The target is the dimethylamine monooxygenase subunit DmmA-like C-terminal domain-containing protein from Bacillaceae.

Target sequence: MKASTSPTYVPNKRKYLFVGDQAGMSILMPLMQKALKEDTPFEAVFTGDREETDLTSWLQSQKMGCYLYIAMNWDALTLMMKTAGACGFSEEEAQYIGHGVKEIRVFCCRCHHVTTVYEHLSGGKVTCRSCQVLLTVSDHYSPRRESYLGYITSGGAKE

Starting binder sequence: DNERLKNFLRFLITRLQTGDDKDGKADFSEFFEEMKKMGVDENDPEMQIIVALIKMVGNKNKEEAIKALKEYLKALD

Folding the sequences together gives this model.
């Protein structure tokens, strides 16, 4: 299961686990309300209250049959998804929700440098941090490079 | 046996941690509004316990109130 921006409540679980930063917990609050109304046990952990090692130990201590919701800023979410998987939570046992500004990586077709920018600031164009060429960000994403292709169009080649 | 009370307490603690507070004081108004929307009122036995706990911590700043409520939650185990 991939990360999304909005959670879906999965009913009839033995226990729910809610993990998040401040904005993430606000996103998860309606699900906690549903669990509370249904009298289903849950636990909630703010990521700022615990170090990563403590959170891993807490996840590892959970009995089978827990359903996990993690809601965090996009830049921290990938690590938390890997941590939950390493603790034994399958894709069918968890949902991952991202919020905030998402960083994107743009591979320069000219010099092969990878420039990181905030997605909403790019406007579809990114100046390569290494060679200063203006790139148009492609819809083509390379999983191997973990980046989008940045290419030079005839209109963008000079500036 | 105490699971419903623990869930109410967990929700209260979470709401305090996510709420926007003025002056660092614990503000319980959003919690009570949400309980009302869920149909939980002052006649609910677990809600009566929660109200008593809120009165006990009501003069504390937000961080101290959260700490005290977490300690009570731990003691229910």
């Amino acid at each position: 299961m991939k990360a999304s921006t909005s959670p879906t409540y999965v009913p009839n679980k033995r226990k729910y686990l809610f993990v998040g930063d401040q904005a993430g917990m606000s996103i998860l609050m309606p699900l906690m309300q549903k669990a509370l109304k249904e009298d289903t046990p849950f636990e909630a952990v703010f990521t700022g209250d615990r170090e990563e090692t403590d959170l891993t130990s807490w996840l590892q201590s959970q009995k089978m049959g827990c359903y996990l919701y993690i809601a965090m800023n996009w830049d921290a979410l990938t690590l938390m998804m890997k941590t939950a998987g390493a603790c034994g939570f399958s894709e069918e046992e968890a949902q991952y929700i991202g919020h905030g500004v998402k960083e994107i990586r743009v591979f320069c077709c000219r010099c092969h440098h990878v420039t990181t920018v905030y997605e909403h600031l790019s406007g579809g164009k990114v100046t390569c941090r290494s060679c200063q060429v203006l790139l148009t960000v492609s819809d083509h994403y390379s999983p191997r490079r973990e980046s989008y292709l940045g290419y030079i169009t005839s209109g963008g080649a000079k500036e | 046996d105490n699971e419903r009370l623990k869930n109410f307490l967990r929700f209260l603690i979470t709401r305090l941690q996510t709420g926007d507070d003025k002056d660092g004081k614990a503000d319980f108004s959003e919690f009570f509004e949400e309980m009302k929307k869920m149909g939980v009122d002052e006649n609910d036995p677990e809600m009566q316990i929660i109200v008593a706990l809120i009165k006990m911590v009501g003069n504390k700043n937000k961080e101290e109130a959260i700490k005290a409520l977490k300690e009570y939650l731990k003691a229910l185990d």

Every structure and every change in binding described here is a computed prediction, not a measurement.

## Trial 1: Arg10 to Leu

The Arg10 to Leu variant's engagement with the target likely fades. The change replaces a long, positively charged side chain in the binder's first helix with a shorter hydrophobic one. Neither the starting design nor the variant settles into a reliable position on the target, so we cannot trace the loss to a contact. The starting design remains the template, the best design so far, on which the next change is made.

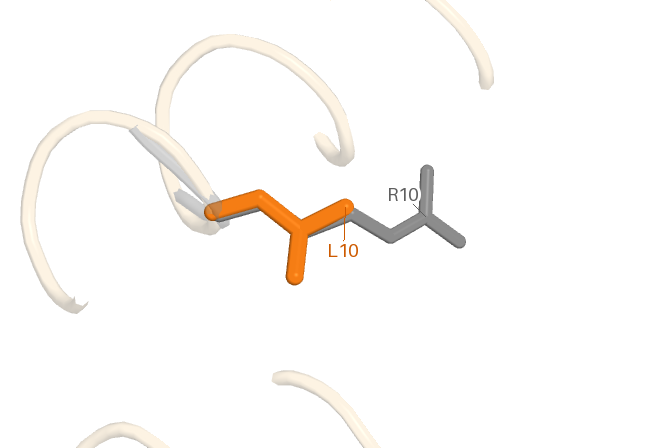
Arg10 to Leu, with the old side chain gray and the new one orange; target residues, blue in these close-ups, are too distant to appear here. The close-ups each come from a single predicted structure, whose polar contacts are dashed; the text goes by what most predictions agree on, which may be fewer bonds.

## Trial 2: Arg4 to Gln

With Arg4 changed to Gln, the predicted affinity of the binder for the target falls. Glutamine keeps a polar tip near the start of the first helix but gives up the positive charge. The placement of the binder is again uncertain, so we cannot say whether charge is the reason. The template keeps Arg4.

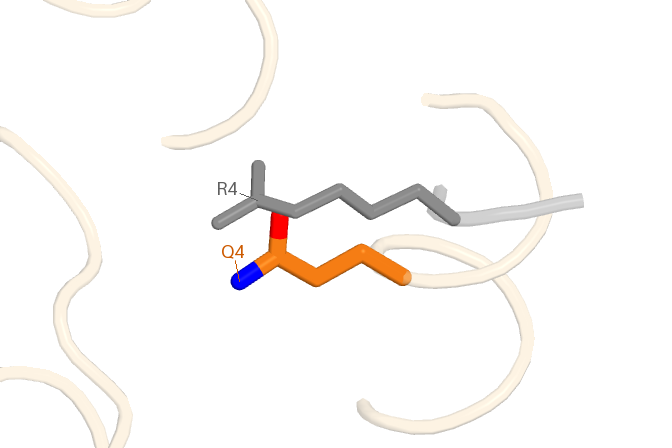
Arg4 to Gln, with no target residue near enough to be drawn.

## Trial 3: Arg4 to Lys

Our calculations indicate that Arg4 to Lys disfavors complex formation with the target. Lysine preserves the charge, but its amino group offers fewer hydrogen-bonding options than arginine's broad guanidinium group. Positive charge alone therefore seems insufficient, although without a trustworthy model of either complex this inference is weak. The change is dropped.

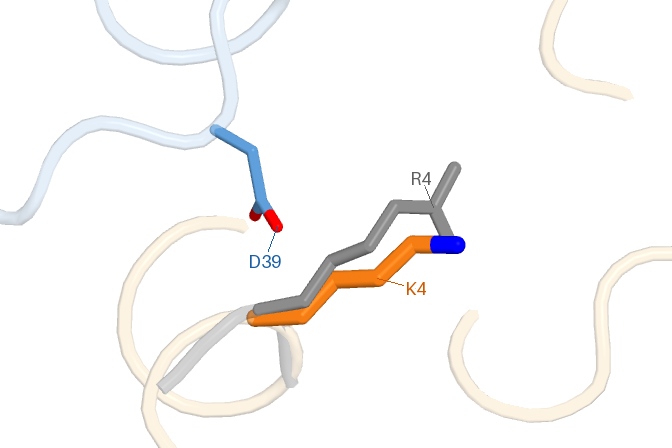
Arg4 to Lys, shown with the target's Asp39.

## Trial 4: Arg4 to Gly

If the binder takes on Arg4 to Gly, its engagement with the target will likely be impaired. Glycine removes the side chain and tends to loosen a helix, but the binding arrangement is too uncertain to show whether either effect matters. Arginine has now outperformed a neutral polar residue, another cation and the smallest residue, and it stays.

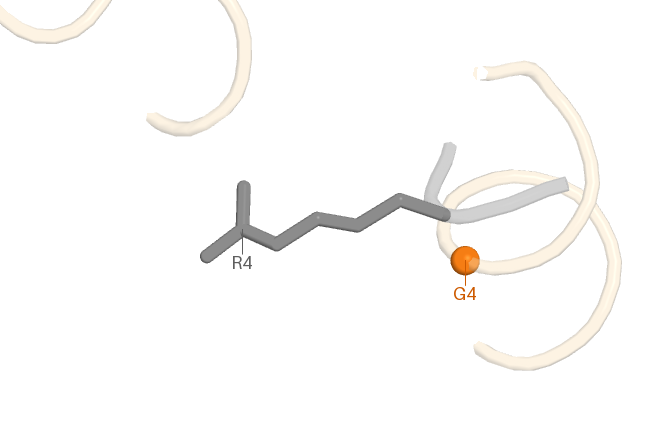
Arg4 to Gly, with no target residue within drawing range.

## Trial 5: Phe28 to Ala

Consider Phe28 to Ala, which is predicted to leave binding about where it is. This removes an aromatic ring from the binder's second helix. The template has no dependable pose for comparison, and Ala28 makes no consistent contact with the target, which suggests a position outside the interface. The template is unchanged.

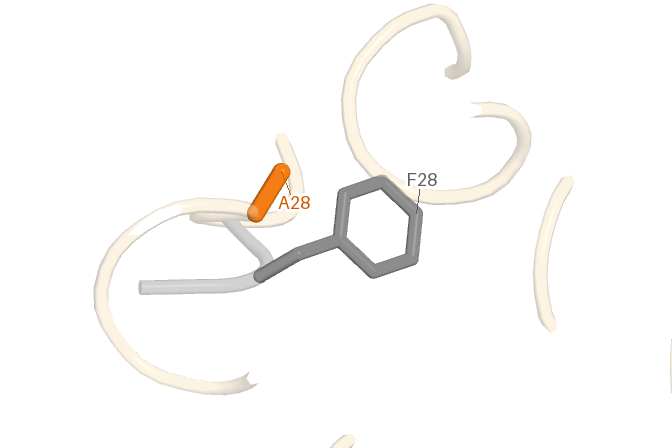
Phe28 to Ala, with no target residue close enough to show.

## Trial 6: Gln17 to Tyr

In the event of Gln17 to Tyr, affinity for the target will probably increase greatly. With glutamine at this position in the first helix, the binder has no well-defined place on the target. Tyr17 now lies against the target's Asp21, Gln22, Met25 and Phe46 and forms a hydrogen bond to the backbone of Gln22.

This site mixes hydrophobic side chains with polar groups, and tyrosine offers a broad ring for the former and a hydroxyl for the latter. It plausibly anchors the whole helix. The variant becomes the template.

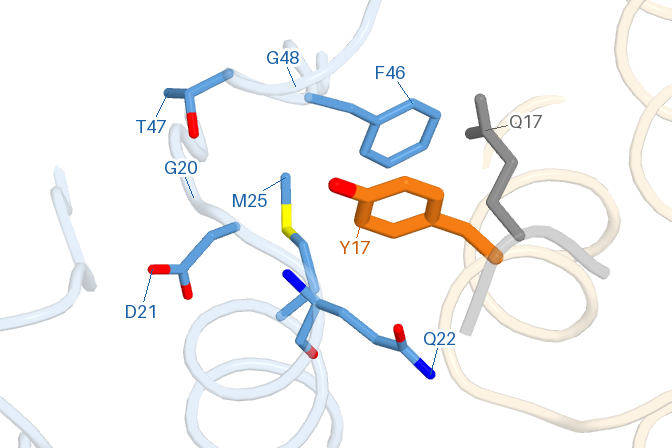
Gln17 to Tyr among the target's Asp21, Gln22, Met25 and Phe46.

## Trial 7: Asn7 to Ser

The Asn7 to Ser variant's engagement with the target likely remains steady. Asn7, in the first helix, hydrogen-bonds to the backbone of the target's Thr40 and Phe42 and also rests against Phe42. The shorter serine keeps the packing but loses the hydrogen bonds. These apparently add little net benefit, perhaps because water can satisfy the same groups. The template retains Asn7.

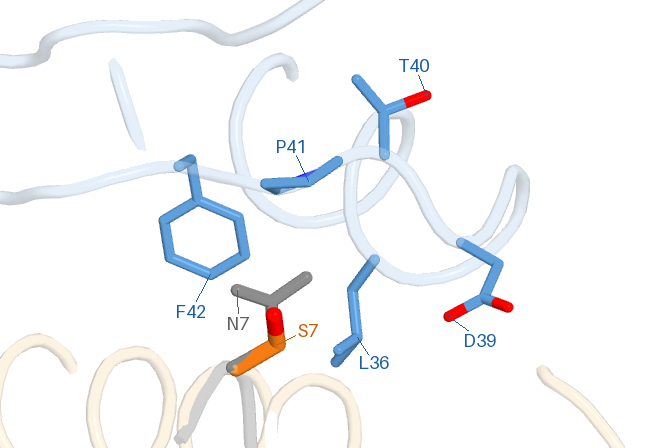
Asn7 to Ser beside the target's Thr40, Pro41 and Phe42.

## Trial 8: Thr18 to Ser

With Thr18 changed to Ser, the predicted affinity of the binder for the target falls sharply. Thr18, next to the binder's Tyr17, fits against Met25 and Ser26 on a target helix. Ser18 only grazes these residues and the nearby Gln22 and Met29. Serine keeps threonine's hydroxyl but lacks its methyl group, so that small piece of nonpolar surface probably makes the fit snug. Thr18 stays.

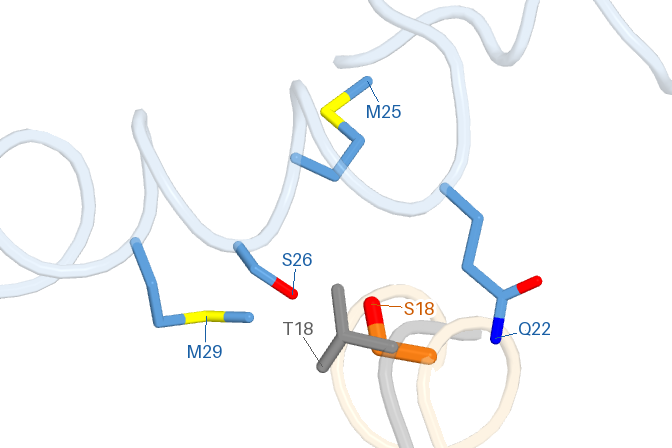
Thr18 to Ser, with the target's Gln22, Met25, Ser26 and Met29.

## Trial 9: Phe11 to Asn

Our calculations indicate that Phe11 to Asn strongly disfavors complex formation with the target. Phe11 projects from the first helix onto the target's Met29, Met32, Gln33 and Leu36, a largely hydrophobic helical face. With asparagine here, the binder no longer has a reliable pose at all. A small polar amide is presumably unable to cover the surface that the ring covers. The change is rejected.

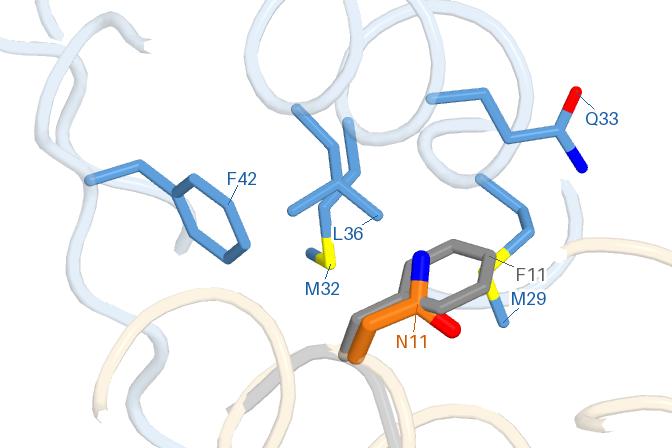
Phe11 to Asn, overlaid near the target's Met29, Met32, Gln33 and Leu36.

## Trial 10: Phe11 to Tyr

If the binder takes on Phe11 to Tyr, its engagement with the target will likely be enhanced. Tyr11 preserves the ring's contacts with the target's Met29, Met32, Gln33 and Leu36 and adds a hydrogen bond to Gln33. Met35, in the binder's second helix, also comes to rest on the target's Leu36. Either addition could contribute, and both come without sacrificing the aromatic packing. Tyr11 joins Tyr17 in the template.

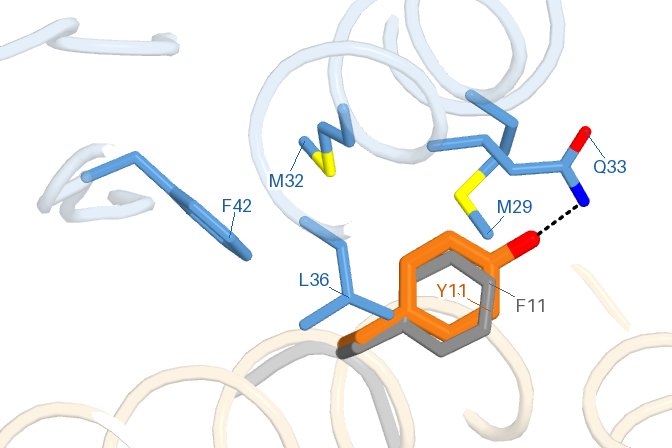
Phe11 to Tyr against the target's Met29, Met32, Gln33 and Leu36.

## Trial 11: Lys62 to Arg

Consider Lys62 to Arg, which is expected to leave binding essentially alone. Lys62, in the binder's fourth helix, only brushes the target's Gln22, and arginine does the same. Exchanging one long cation for another at the rim of an interface gives little opportunity for gain or loss. The template keeps Lys62.

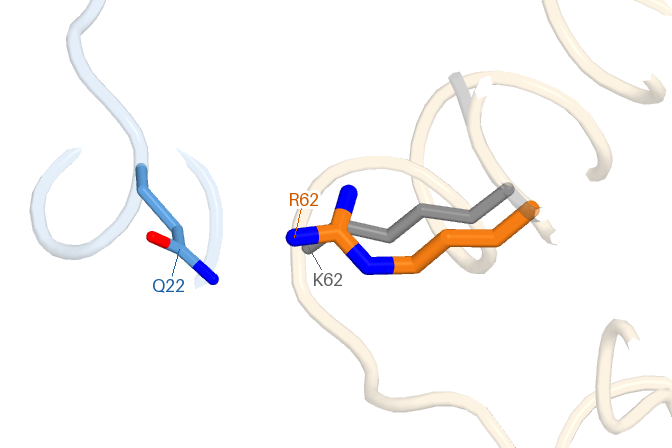
Lys62 to Arg near the target's Gln22.

## Trial 12: Thr14 to Ala

In the event of Thr14 to Ala, affinity for the target will probably stay put. Thr14 sits in the first helix between the two anchoring tyrosines and meets the target's Met25, Met29, Met32 and Phe46. Alanine loses Met25 but still reaches the others. A methyl group seems adequate in this hydrophobic setting, and alanine's preference for helices may offset the lost contact. Thr14 is retained.

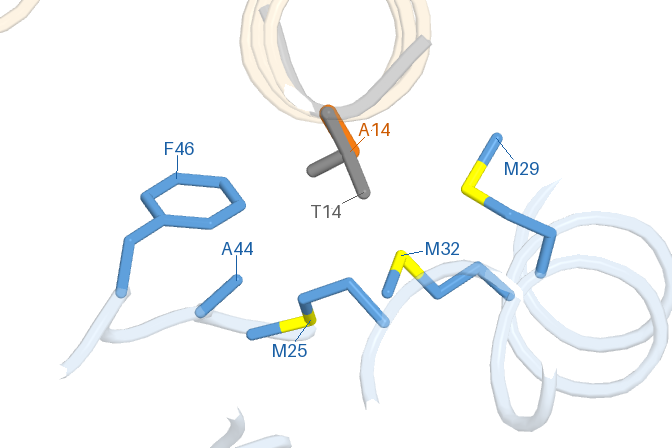
Thr14 to Ala, surrounded by the target's Met25, Met29, Met32 and Phe46.

## Trial 13: Glu3 to Thr

The Glu3 to Thr variant's engagement with the target likely intensifies. Glu3, at the start of the first helix, hardly reaches the target's Pro41, whereas threonine nestles against it. The binder's neighboring Arg4 also gains a salt bridge with the target's Asp39.

Threonine's methyl group suits the nonpolar proline ring, and removing a negative charge may ease the approach to this acidic loop. The trial cannot separate these effects. Thr3 enters the template alongside Tyr11 and Tyr17.

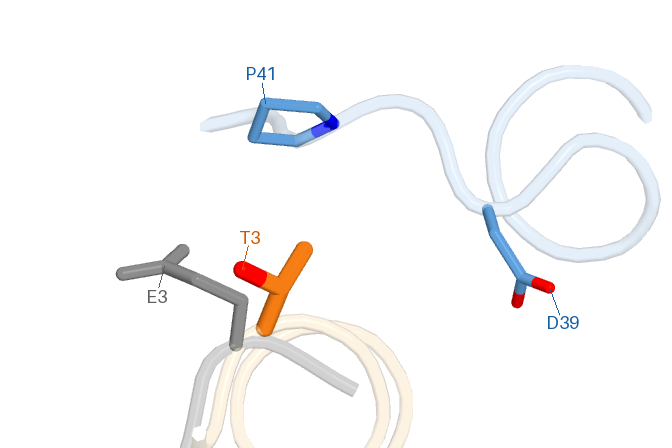
Glu3 to Thr, with the target's Asp39 and Pro41.

## Trial 14: Tyr17 to Leu

With Tyr17 changed to Leu, the predicted affinity of the binder for the target falls steeply. Leucine keeps contact with the target's Phe46 but loses Asp21, Gln22 and Met25. The effect spreads along the binder: Ile13 leaves Phe46, Thr18 trades Ser26 for Phe46, and Met35 leaves Leu36. Hydrophobicity alone is apparently not enough, and the tyrosine seems to set how its neighbors sit. Tyr17 stays.

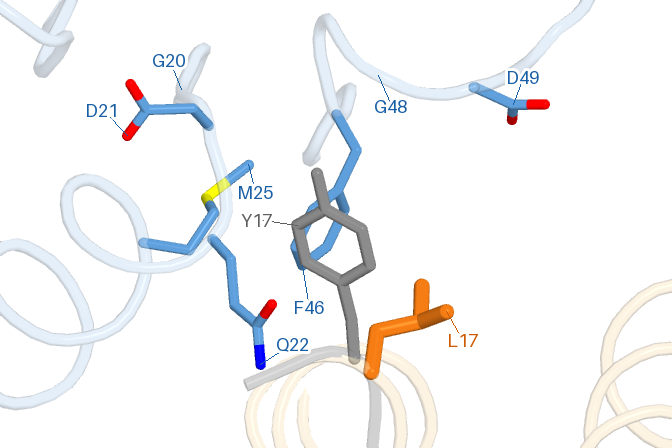
Tyr17 to Leu, shown with the target's Asp21, Gln22, Met25 and Phe46.

## Trial 15: Tyr11 to Phe

Our calculations indicate that Tyr11 to Phe is roughly neutral toward complex formation with the target. The ring still covers the target's Met29, Met32, Gln33 and Leu36. Its hydrogen bond to Gln33 disappears, but the binder's Glu34 forms one there instead, while the binder's Lys70 loses a salt bridge with the target's Glu52.

This reverses trial 10 without erasing its gain, now in a template containing Thr3. Glu34 may compensate, or the hydroxyl's benefit may be less secure than it first appeared. The template keeps Tyr11.

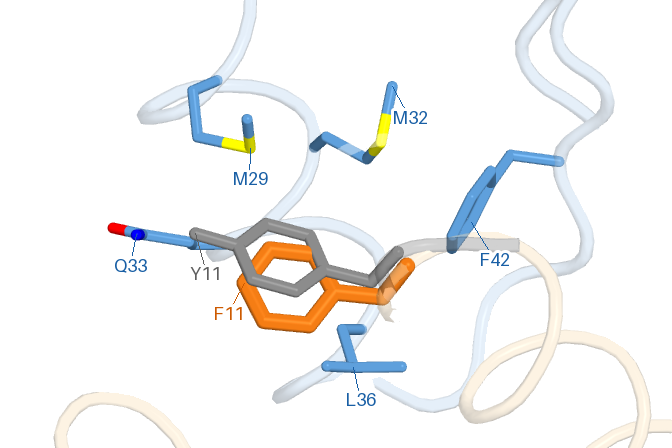
Tyr11 to Phe beside the target's Met29, Met32, Gln33 and Leu36.

## Trial 16: Thr14 to Phe

If the binder takes on Thr14 to Phe, its engagement with the target will likely be severely impaired. Phe14 touches the target's Met25, Met29 and Met32 but loses threonine's contact with Phe46. The binder's Ile13 also parts from Phe46, and Tyr17 leaves Asp21 and Gln22, forming a hydrogen bond to the target's Asp49 instead.

Since alanine is tolerated here, the likely problem is bulk: the ring wedges the helix out of position and displaces an anchor. The change is discarded.

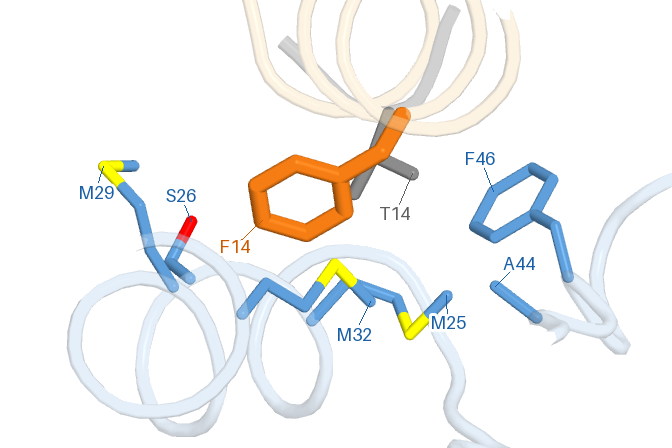
Thr14 to Phe among the target's Met25, Met29, Met32 and Phe46.

## Trial 17: Tyr17 to Ile

Consider Tyr17 to Ile, which is predicted to worsen binding. Ile17 touches the target's Phe46 and hydrogen-bonds to Gln22 through its own backbone, but loses tyrosine's packing with Asp21, Gln22 and Met25. Along the binder, Ile13 loses Phe46, Thr14 loses Met25, and Thr18 moves from Ser26 to Phe46. The backbone hydrogen bond may explain why the penalty is milder than with leucine. Tyr17 remains.

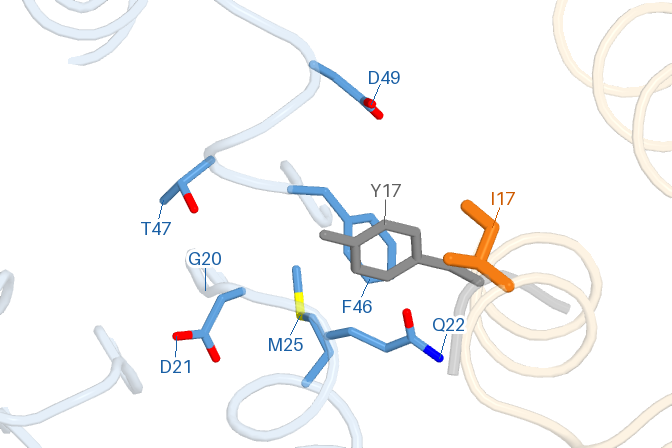
Tyr17 to Ile, with the target's Asp21, Gln22, Met25 and Phe46.

## Trial 18: Tyr17 to His

In the event of Tyr17 to His, affinity for the target will probably decrease substantially. Histidine keeps only Phe46 among tyrosine's target partners. The binder's Ile13 and Lys70 both lose Phe46, and Thr18 loses Ser26. Histidine is aromatic, but its ring is smaller and more polar and seems unable to span the site. The template is unchanged.

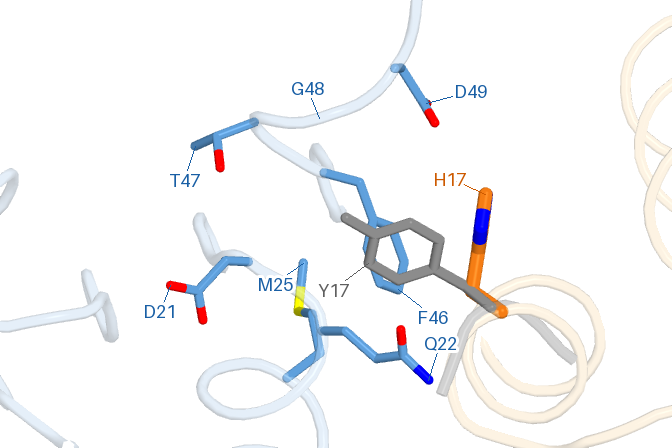
Tyr17 to His near the target's Asp21, Gln22, Met25 and Phe46.

## Trial 19: Tyr17 to Met

The Tyr17 to Met variant's engagement with the target likely fades. Methionine reaches the target's Phe46 but not Asp21, Gln22 or Met25. As with isoleucine, the binder's Ile13 loses Phe46, Thr14 loses Met25, and Thr18 exchanges Ser26 for Phe46. A flexible chain appears not to replace a broad ring, though the contacts do not explain why it fares better than leucine or histidine. The template keeps Tyr17.

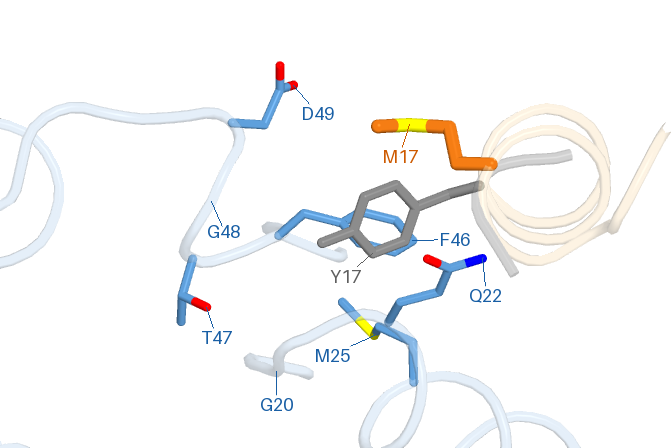
Tyr17 to Met, shown with the target's Gln22, Met25 and Phe46.

## The resulting design and the target's preferences

The best design overall carries Glu3 to Thr, Phe11 to Tyr and Gln17 to Tyr. It is predicted to bind far better than the starting design, with a confidently modelled interface.

Final binder sequence: DNTRLKNFLRYLITRLYTGDDKDGKADFSEFFEEMKKMGVDENDPEMQIIVALIKMVGNKNKEEAIKALKEYLKALD

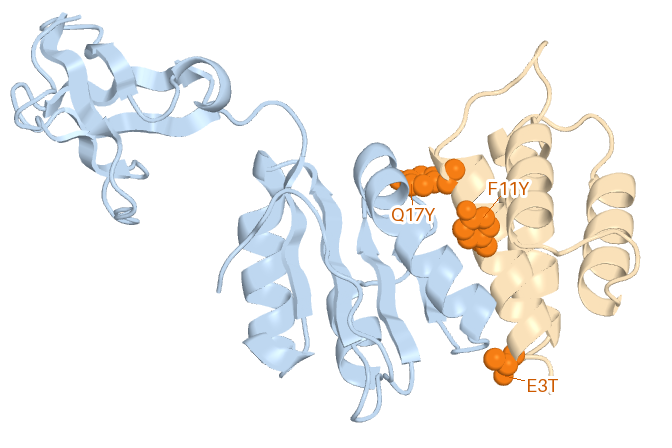
The final complex, with the target pale blue, the binder pale orange and the side chains that differ from the start as orange spheres.

The predictions favor a binder whose first helix lies along the target's hydrophobic surface, formed by Met25, Met29, Met32, Leu36, Phe42 and Phe46. Position 17 does best with tyrosine, bridging Phe46 and the region of Asp21, Gln22 and Met25. Position 11 calls for a large aromatic ring, either tyrosine or phenylalanine. Between them, position 14 suits a small residue such as threonine or alanine, while position 18 favors threonine, probably for its methyl group.

At the start of the helix, the predictions favor Thr3 against the target's Pro41 and Arg4 paired with Asp39. The binder's Arg10 hydrogen-bonds to the backbone of Phe42 and lies against Phe42 and Glu43. These contacts may explain the early preference for both arginines, although those trials lack reliable poses. Asn7 tolerates serine, and Lys62 tolerates arginine. Further support comes from the binder's Phe8, Met35 and Met38 around the target's Leu36, and from Lys70, which meets Phe46 and forms salt bridges with Asp49 and Glu52.

The predictions argue against a small polar residue at position 11, a bulky ring at 14, serine at 18, and an aliphatic side chain, methionine or histidine at 17. They favor large rings at the two anchor sites, with small side chains beside them that let the helix sit close to the target.